Interviewer: The target is an Rrf2 family transcriptional regulator from Ignavibacteria: MIFSKKCEYGLQTVLLLSTLPYGATLSTGEISSVLTIPKDFTGKILQELVTAGLVDSRRGNGGGFGLVQPASKIKLIDIIDALDGLDIFNFCILGFKRCNPDNPCPVHHEWDGLRQMVYELFSSTSLEDIKDRSVKKIENLFNDEIKLRMEATEEINKSKLSA

The starting design is a 78-residue minibinder: SPSEESIEAQFRRIFRRILRLLNRPGLSPRTDLRLVALFFRILGIYIFIFGVDEPSEEDRRLFDRFGERYERIVREAQ

Folding the sequences together gives this model.
């Protein structure tokens, strides 16, 4: 299957982190618990997202993870690139690594058009564009301790803006 | 706001394009299976984003047509 479990869980992870107030983080264990993803697998996904520059690992207070950029600047294609790579957009439909423009297969032009449509959709759609449909489901997954910590972080952020 | 229905419409246009390719005569079984895999990949993302608890009649017809084509492809590959 082209869409990996890693990429699926990665998208869920990045959407979860996009719901946090500025400066807030979640630990690997908290992410694993909230999303019901095995902890070791969660750790590997987070490592790859950090390597890709989408997620930042933070020290102190038990550590944790947060988004590097706002949800409006993260596109669906960025998550796919980080976890699965972009080879799907460069494949010939016949399985060659690149299409041969000098001897195109019978469906080459139709495939190229379809590939472009998928690339354009994923490169133009941000997490912010889809966040409203997912946020209610994700926020219901937080336990009371996480909710209280997020509320406290929001209050700290408000007082800093007032200063 | 035009953008969110535009996103759904773009997904549906992609699904229809995949189905059009799958219905083209003369494709190899390998090409058919690759198009099916792409459809499932895009579908998984679509369901995650939009949450298809009760699919629209348009979505239902589209997914039924794909299911019929998929079953035929699997039978012919055996």

How does it sit?

Designer: The binder's first helix lays Phe11, Ile14 and Leu21 along a target surface running from Val107 to Phe122. Its second helix reaches the target's Ile93, Trp111, Phe3 and Leu15. Binder Glu8 and Arg24 form salt bridges with target Arg133 and Glu110. All structures and binding effects here are computed, not measured.

Interviewer: Would L21F make the binder better?

Designer: Probably not; it is predicted to be worse. Binder Leu21, in the first helix, rests against target Val107 and Glu110. Phenylalanine keeps both and adds Trp111 and Leu114, so the contacts alone don't explain the decline.

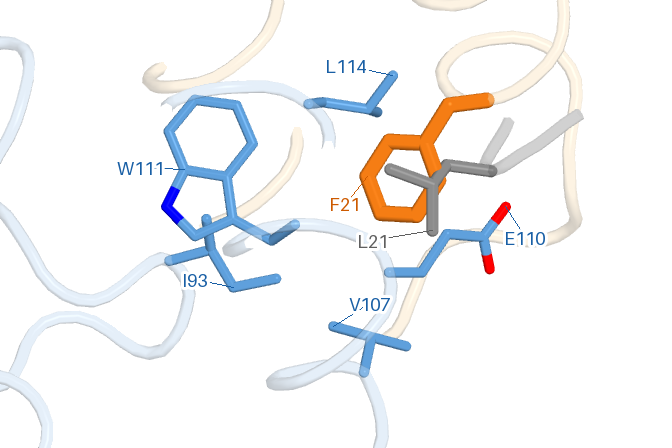
L21F beside target Val107, Glu110, Trp111 and Leu114, with the old side chain gray, the new one orange and target residues blue. These views use one predicted model apiece and draw its polar contacts as dashes; the text follows the consensus of the predictions, so the two can differ.

Interviewer: Consider I14Y. Does it raise, lower or preserve binding?

Designer: It lowers predicted binding sharply. Binder Ile14 nestles among target Met117, Val118 and Leu121, and with tyrosine no reliable bound arrangement emerges. A large ring with a hydroxyl probably doesn't fit this nonpolar patch.

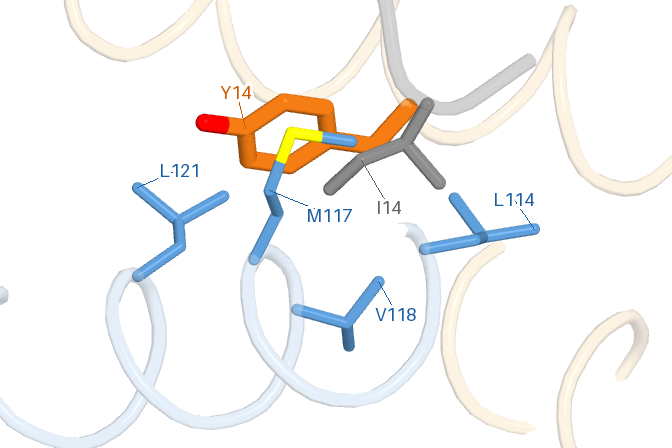
I14Y with target Leu114, Met117, Val118 and Leu121.

Interviewer: Does F11I/T31V/L35T reduce affinity?

Designer: Yes, predicted affinity falls steeply. Binder Phe11 covers target Leu121 and Phe122, whereas isoleucine only grazes Leu121. On the second helix, Val31 keeps threonine's contact with target Ile93, and Thr35 makes only glancing contacts. The binder shifts, and its Gln10 and Ile14 lose target Leu121. No single edit can be blamed.

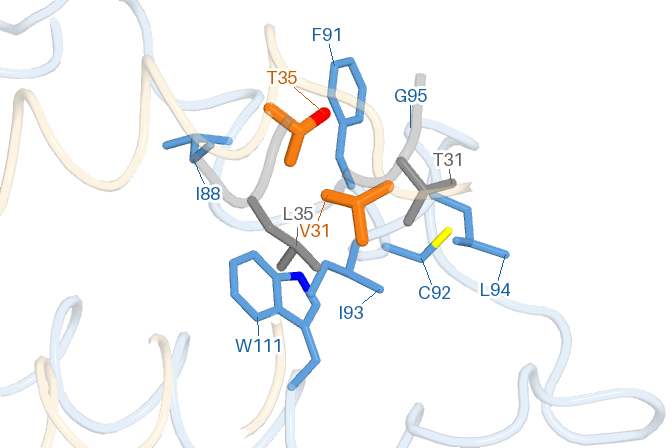
L35T and T31V near target Phe91, Ile93 and Trp111, with the old binder overlaid on the new pose.

Interviewer: Would R24F improve the binder?

Designer: Probably not; the prediction looks unchanged. In the binder's loop, phenylalanine lies against target Pro106, Val107 and Glu110 as arginine does, but forfeits the salt bridge. Binder Arg17 and Arg20 now pair with Glu110, which may compensate. The baseline keeps Arg24.

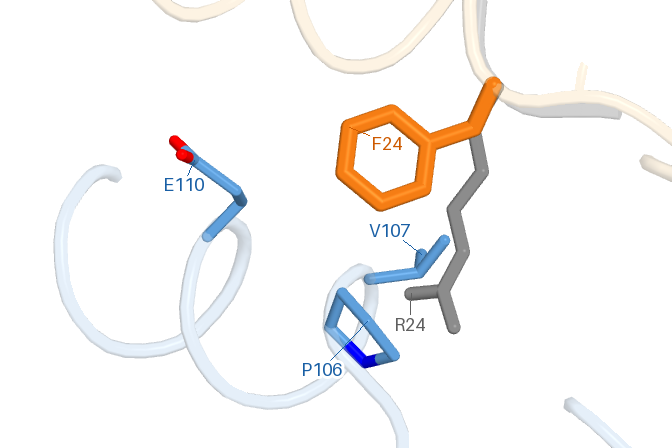
R24F with target Pro106, Val107 and Glu110, the old binder overlaid on the new pose.

Interviewer: What does L35A do to binding?

Designer: It lowers it in the model. Binder Leu35 only brushes target Ile93. Alanine contacts Trp111, but binder Arg13 loses target Met117 and Arg24 no longer nestles against Glu110. Leucine's bulk may help seat the helices.

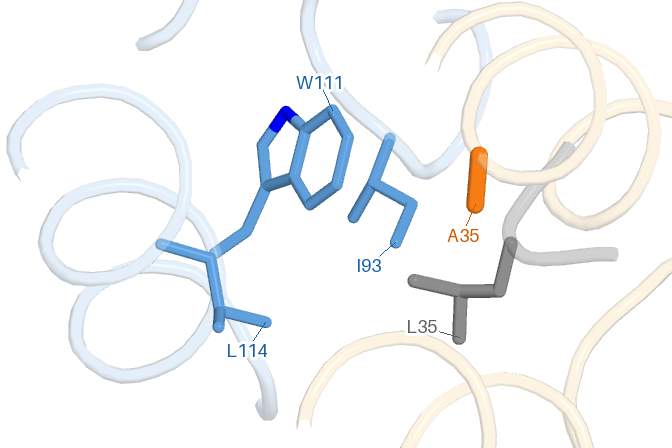
L35A with target Ile93, Trp111 and Leu114.

Interviewer: Does F11L weaken affinity?

Designer: Yes, computed affinity decreases. Leucine at binder position 11 holds target Leu121 but loses Phe122, as isoleucine did in the triple variant. The aromatic ring seems necessary to span both.

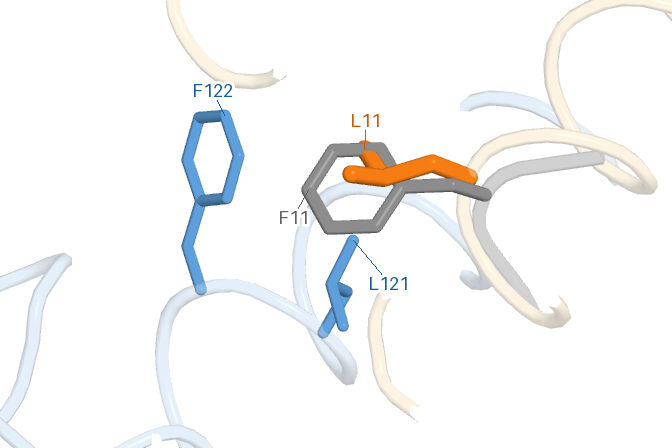
F11L with target Leu121 and Phe122.

Interviewer: Would L21D make a better binder?

Designer: Probably not; it is modelled as worse. Aspartate gives up leucine's contacts with target Val107 and Glu110 and scarcely reaches Leu114. Its negative charge may also sit poorly near Glu110. With phenylalanine worse too, a medium nonpolar side chain seems to suit this spot.

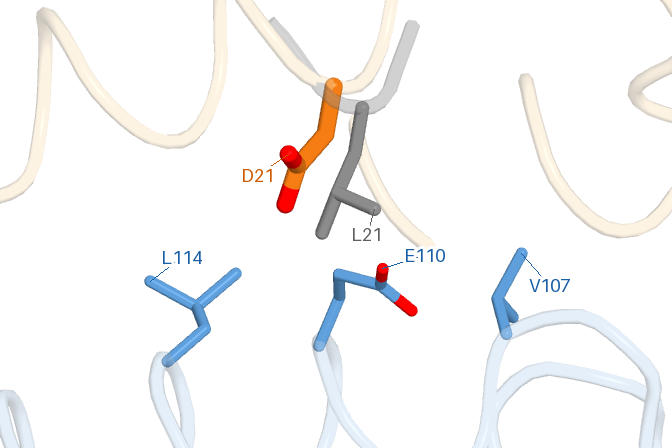
L21D with target Val107, Glu110 and Leu114.

Interviewer: Consider I14L. Which way does binding move?

Designer: Down, by the prediction. Leucine touches the same target Met117, Val118 and Leu121, so no lost partner explains it. Taken with tyrosine, this suggests the site is particular about shape and prefers isoleucine's branching.

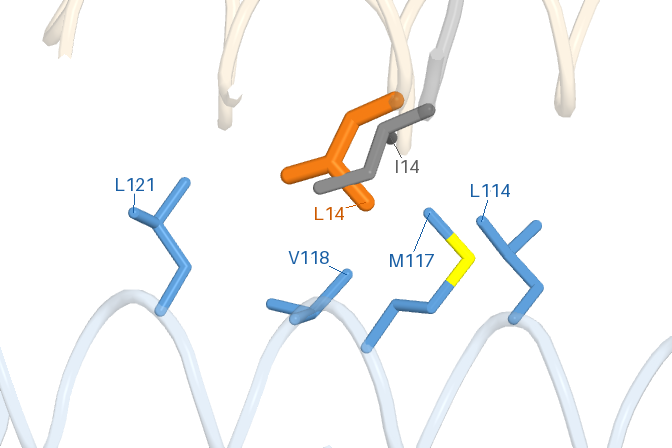
I14L with target Leu114, Met117, Val118 and Leu121.

Interviewer: Does I45F cost any affinity?

Designer: No, predicted affinity seems steady. Binder Ile45, in the second helix, meets target Phe3 and Phe122. Phenylalanine also reaches Cys7, Leu11 and Ile80, so there appears to be room, but filling it brings no clear gain. The baseline is still the starting design.

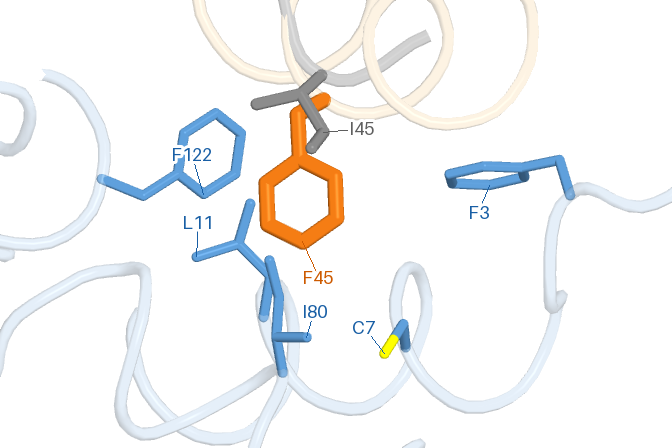
I45F with target Phe3, Cys7, Leu11, Ile80 and Phe122.

Interviewer: Would F48I make the binder better?

Designer: Probably, yes; it is predicted to improve. Late in the second helix, binder Phe48 leans on target Gln12 and Leu15. Isoleucine keeps Gln12 and trades Leu15 for Glu8 and Leu11, while binder Leu38 and Arg41 gain target Ile88. The smaller side chain may let the helix settle more snugly. This variant becomes the baseline.

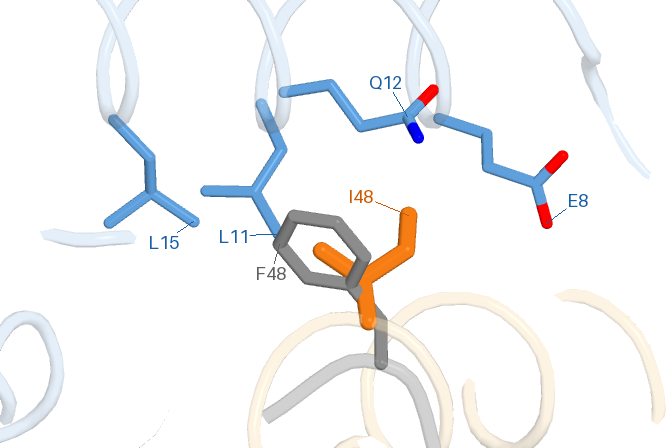
F48I with target Glu8, Leu11, Gln12 and Leu15.

Interviewer: Does I49L raise, lower or preserve binding?

Designer: It preserves predicted binding. Either residue at binder position 49 contacts target Ile130 and hydrogen-bonds through its backbone to Ser134. Leucine adds target Leu11 and Leu76, but binder Ile48 loses Gln12 and Leu35 loses Trp111, perhaps an even trade. Ile49 stays.

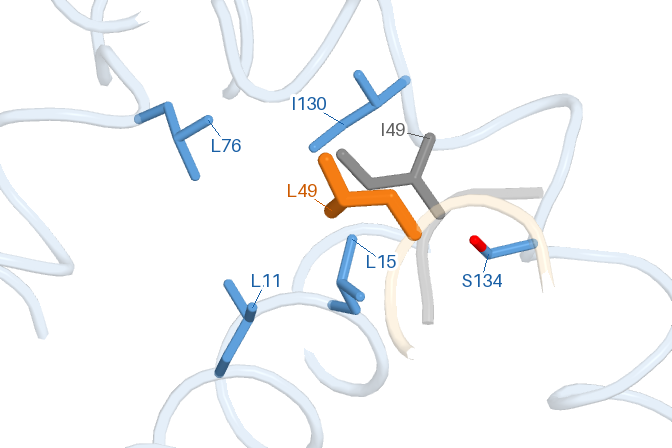
I49L with target Leu11, Leu76, Ile130 and Ser134.

Interviewer: Does L21A/R41I/I49F reduce affinity?

Designer: Yes, expected affinity drops greatly, and the binder has no dependable placement. In the baseline, binder Leu21 meets target Glu110 and Trp111, Arg41 forms a salt bridge with Asp84, and Ile49 meets Ile130. The edits shrink the first, remove the second's charge and enlarge the third, and their effects can't be separated.

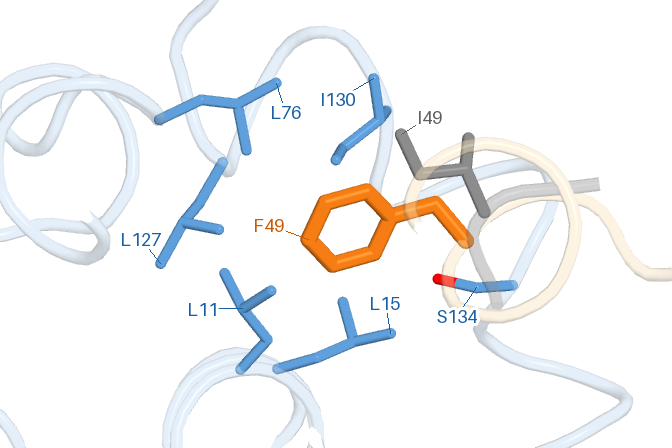
I49F with target Leu11, Leu76, Ile130 and Ser134.

Interviewer: Would R13K help?

Designer: Probably not; predicted binding is about the same. Binder Arg13, in the first helix, lies against target Met117. Lysine keeps the charge but only skims that residue, suggesting the contact matters little. The baseline retains arginine.

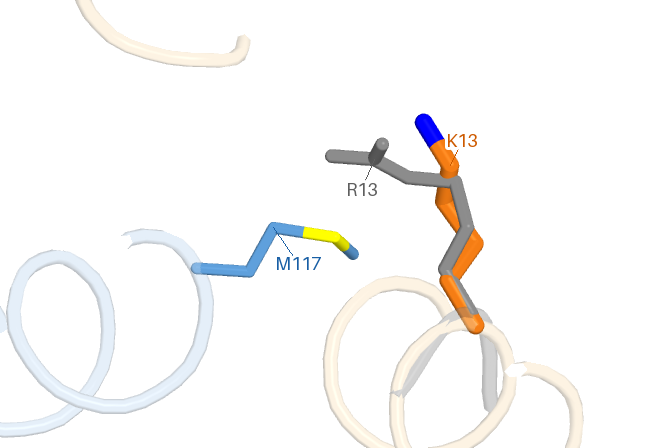
R13K with target Met117.

Interviewer: Consider R17M/R30E/R41S. What happens to binding?

Designer: It rises in the prediction. Binder Met17 keeps arginine's contact with target Leu114 and adds Met117, a sensible nonpolar match. Glu30 largely lets go of target Leu94. Ser41 gives up arginine's hold on Asp84 and Ile88, instead touching target Ile2 and hydrogen-bonding to Phe3's backbone. Binder Leu38 and Ile42 gain target Met1 and Phe3, respectively. Closer contact with the target's N-terminus may help, though no edit is isolated. All three join the baseline.

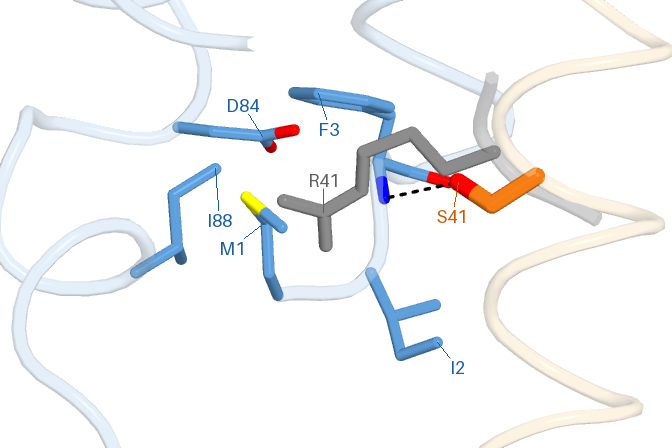
R41S with target Met1, Ile2, Phe3, Asp84 and Ile88.

Interviewer: Does I42D lower affinity?

Designer: Yes, modelled affinity decreases markedly. Binder Ile42, in the second helix, bridges target Phe3 and Val118. Aspartate hardly reaches either, and binder Ile14 loses target Leu121. Placing a charge between nonpolar residues is probably costly.

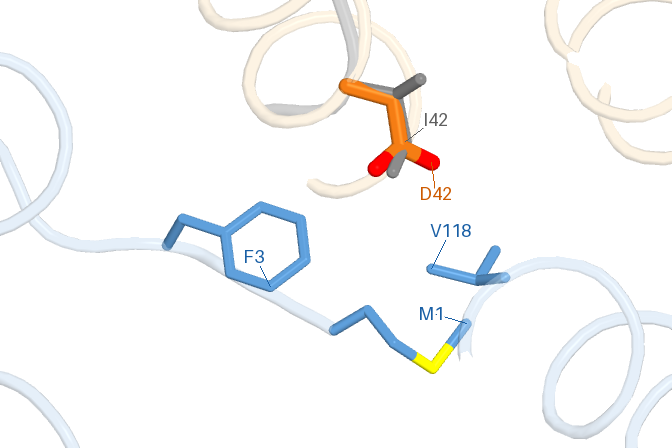
I42D with target Met1, Phe3 and Val118.

Interviewer: Which design comes out best overall?

Designer: The one carrying R17M/R30E/R41S/F48I, which is predicted to outperform the start, with a confidently modelled interface: SPSEESIEAQFRRIFRMILRLLNRPGLSPETDLRLVALFFSILGIYIIIFGVDEPSEEDRRLFDRFGERYERIVREAQ

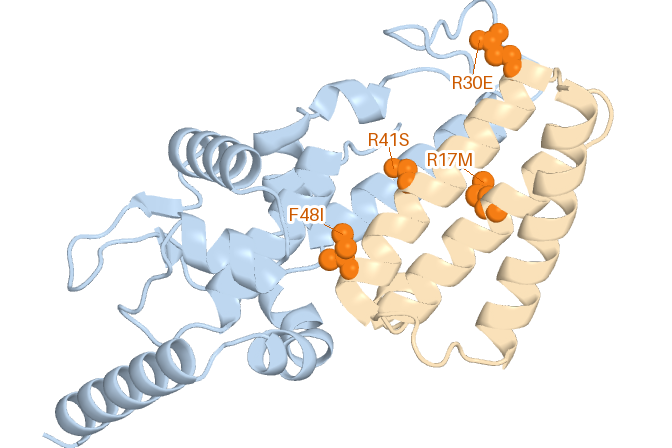
The final complex, with the target pale blue, the binder pale orange and side chains differing from the start as orange spheres.

Interviewer: What does this target want from a binder?

Designer: The predictions favor well-fitted nonpolar side chains on both helices. On the first, that means Phe11 across target Leu121 and Phe122, Ile14 against Met117, Val118 and Leu121, and Leu21 beside Val107. On the second, it means Leu35 near target Trp111, Ile42 between Phe3 and Val118, and isoleucine over phenylalanine at 48. Met17, Glu30 and Ser41 are favored as a set. Binder positions 13, 24, 45 and 49 tolerate the single swaps tried. The predictions argue against aspartate at 21 or 42, aromatic rings at 14 or 21, and smaller side chains at 11 or 35.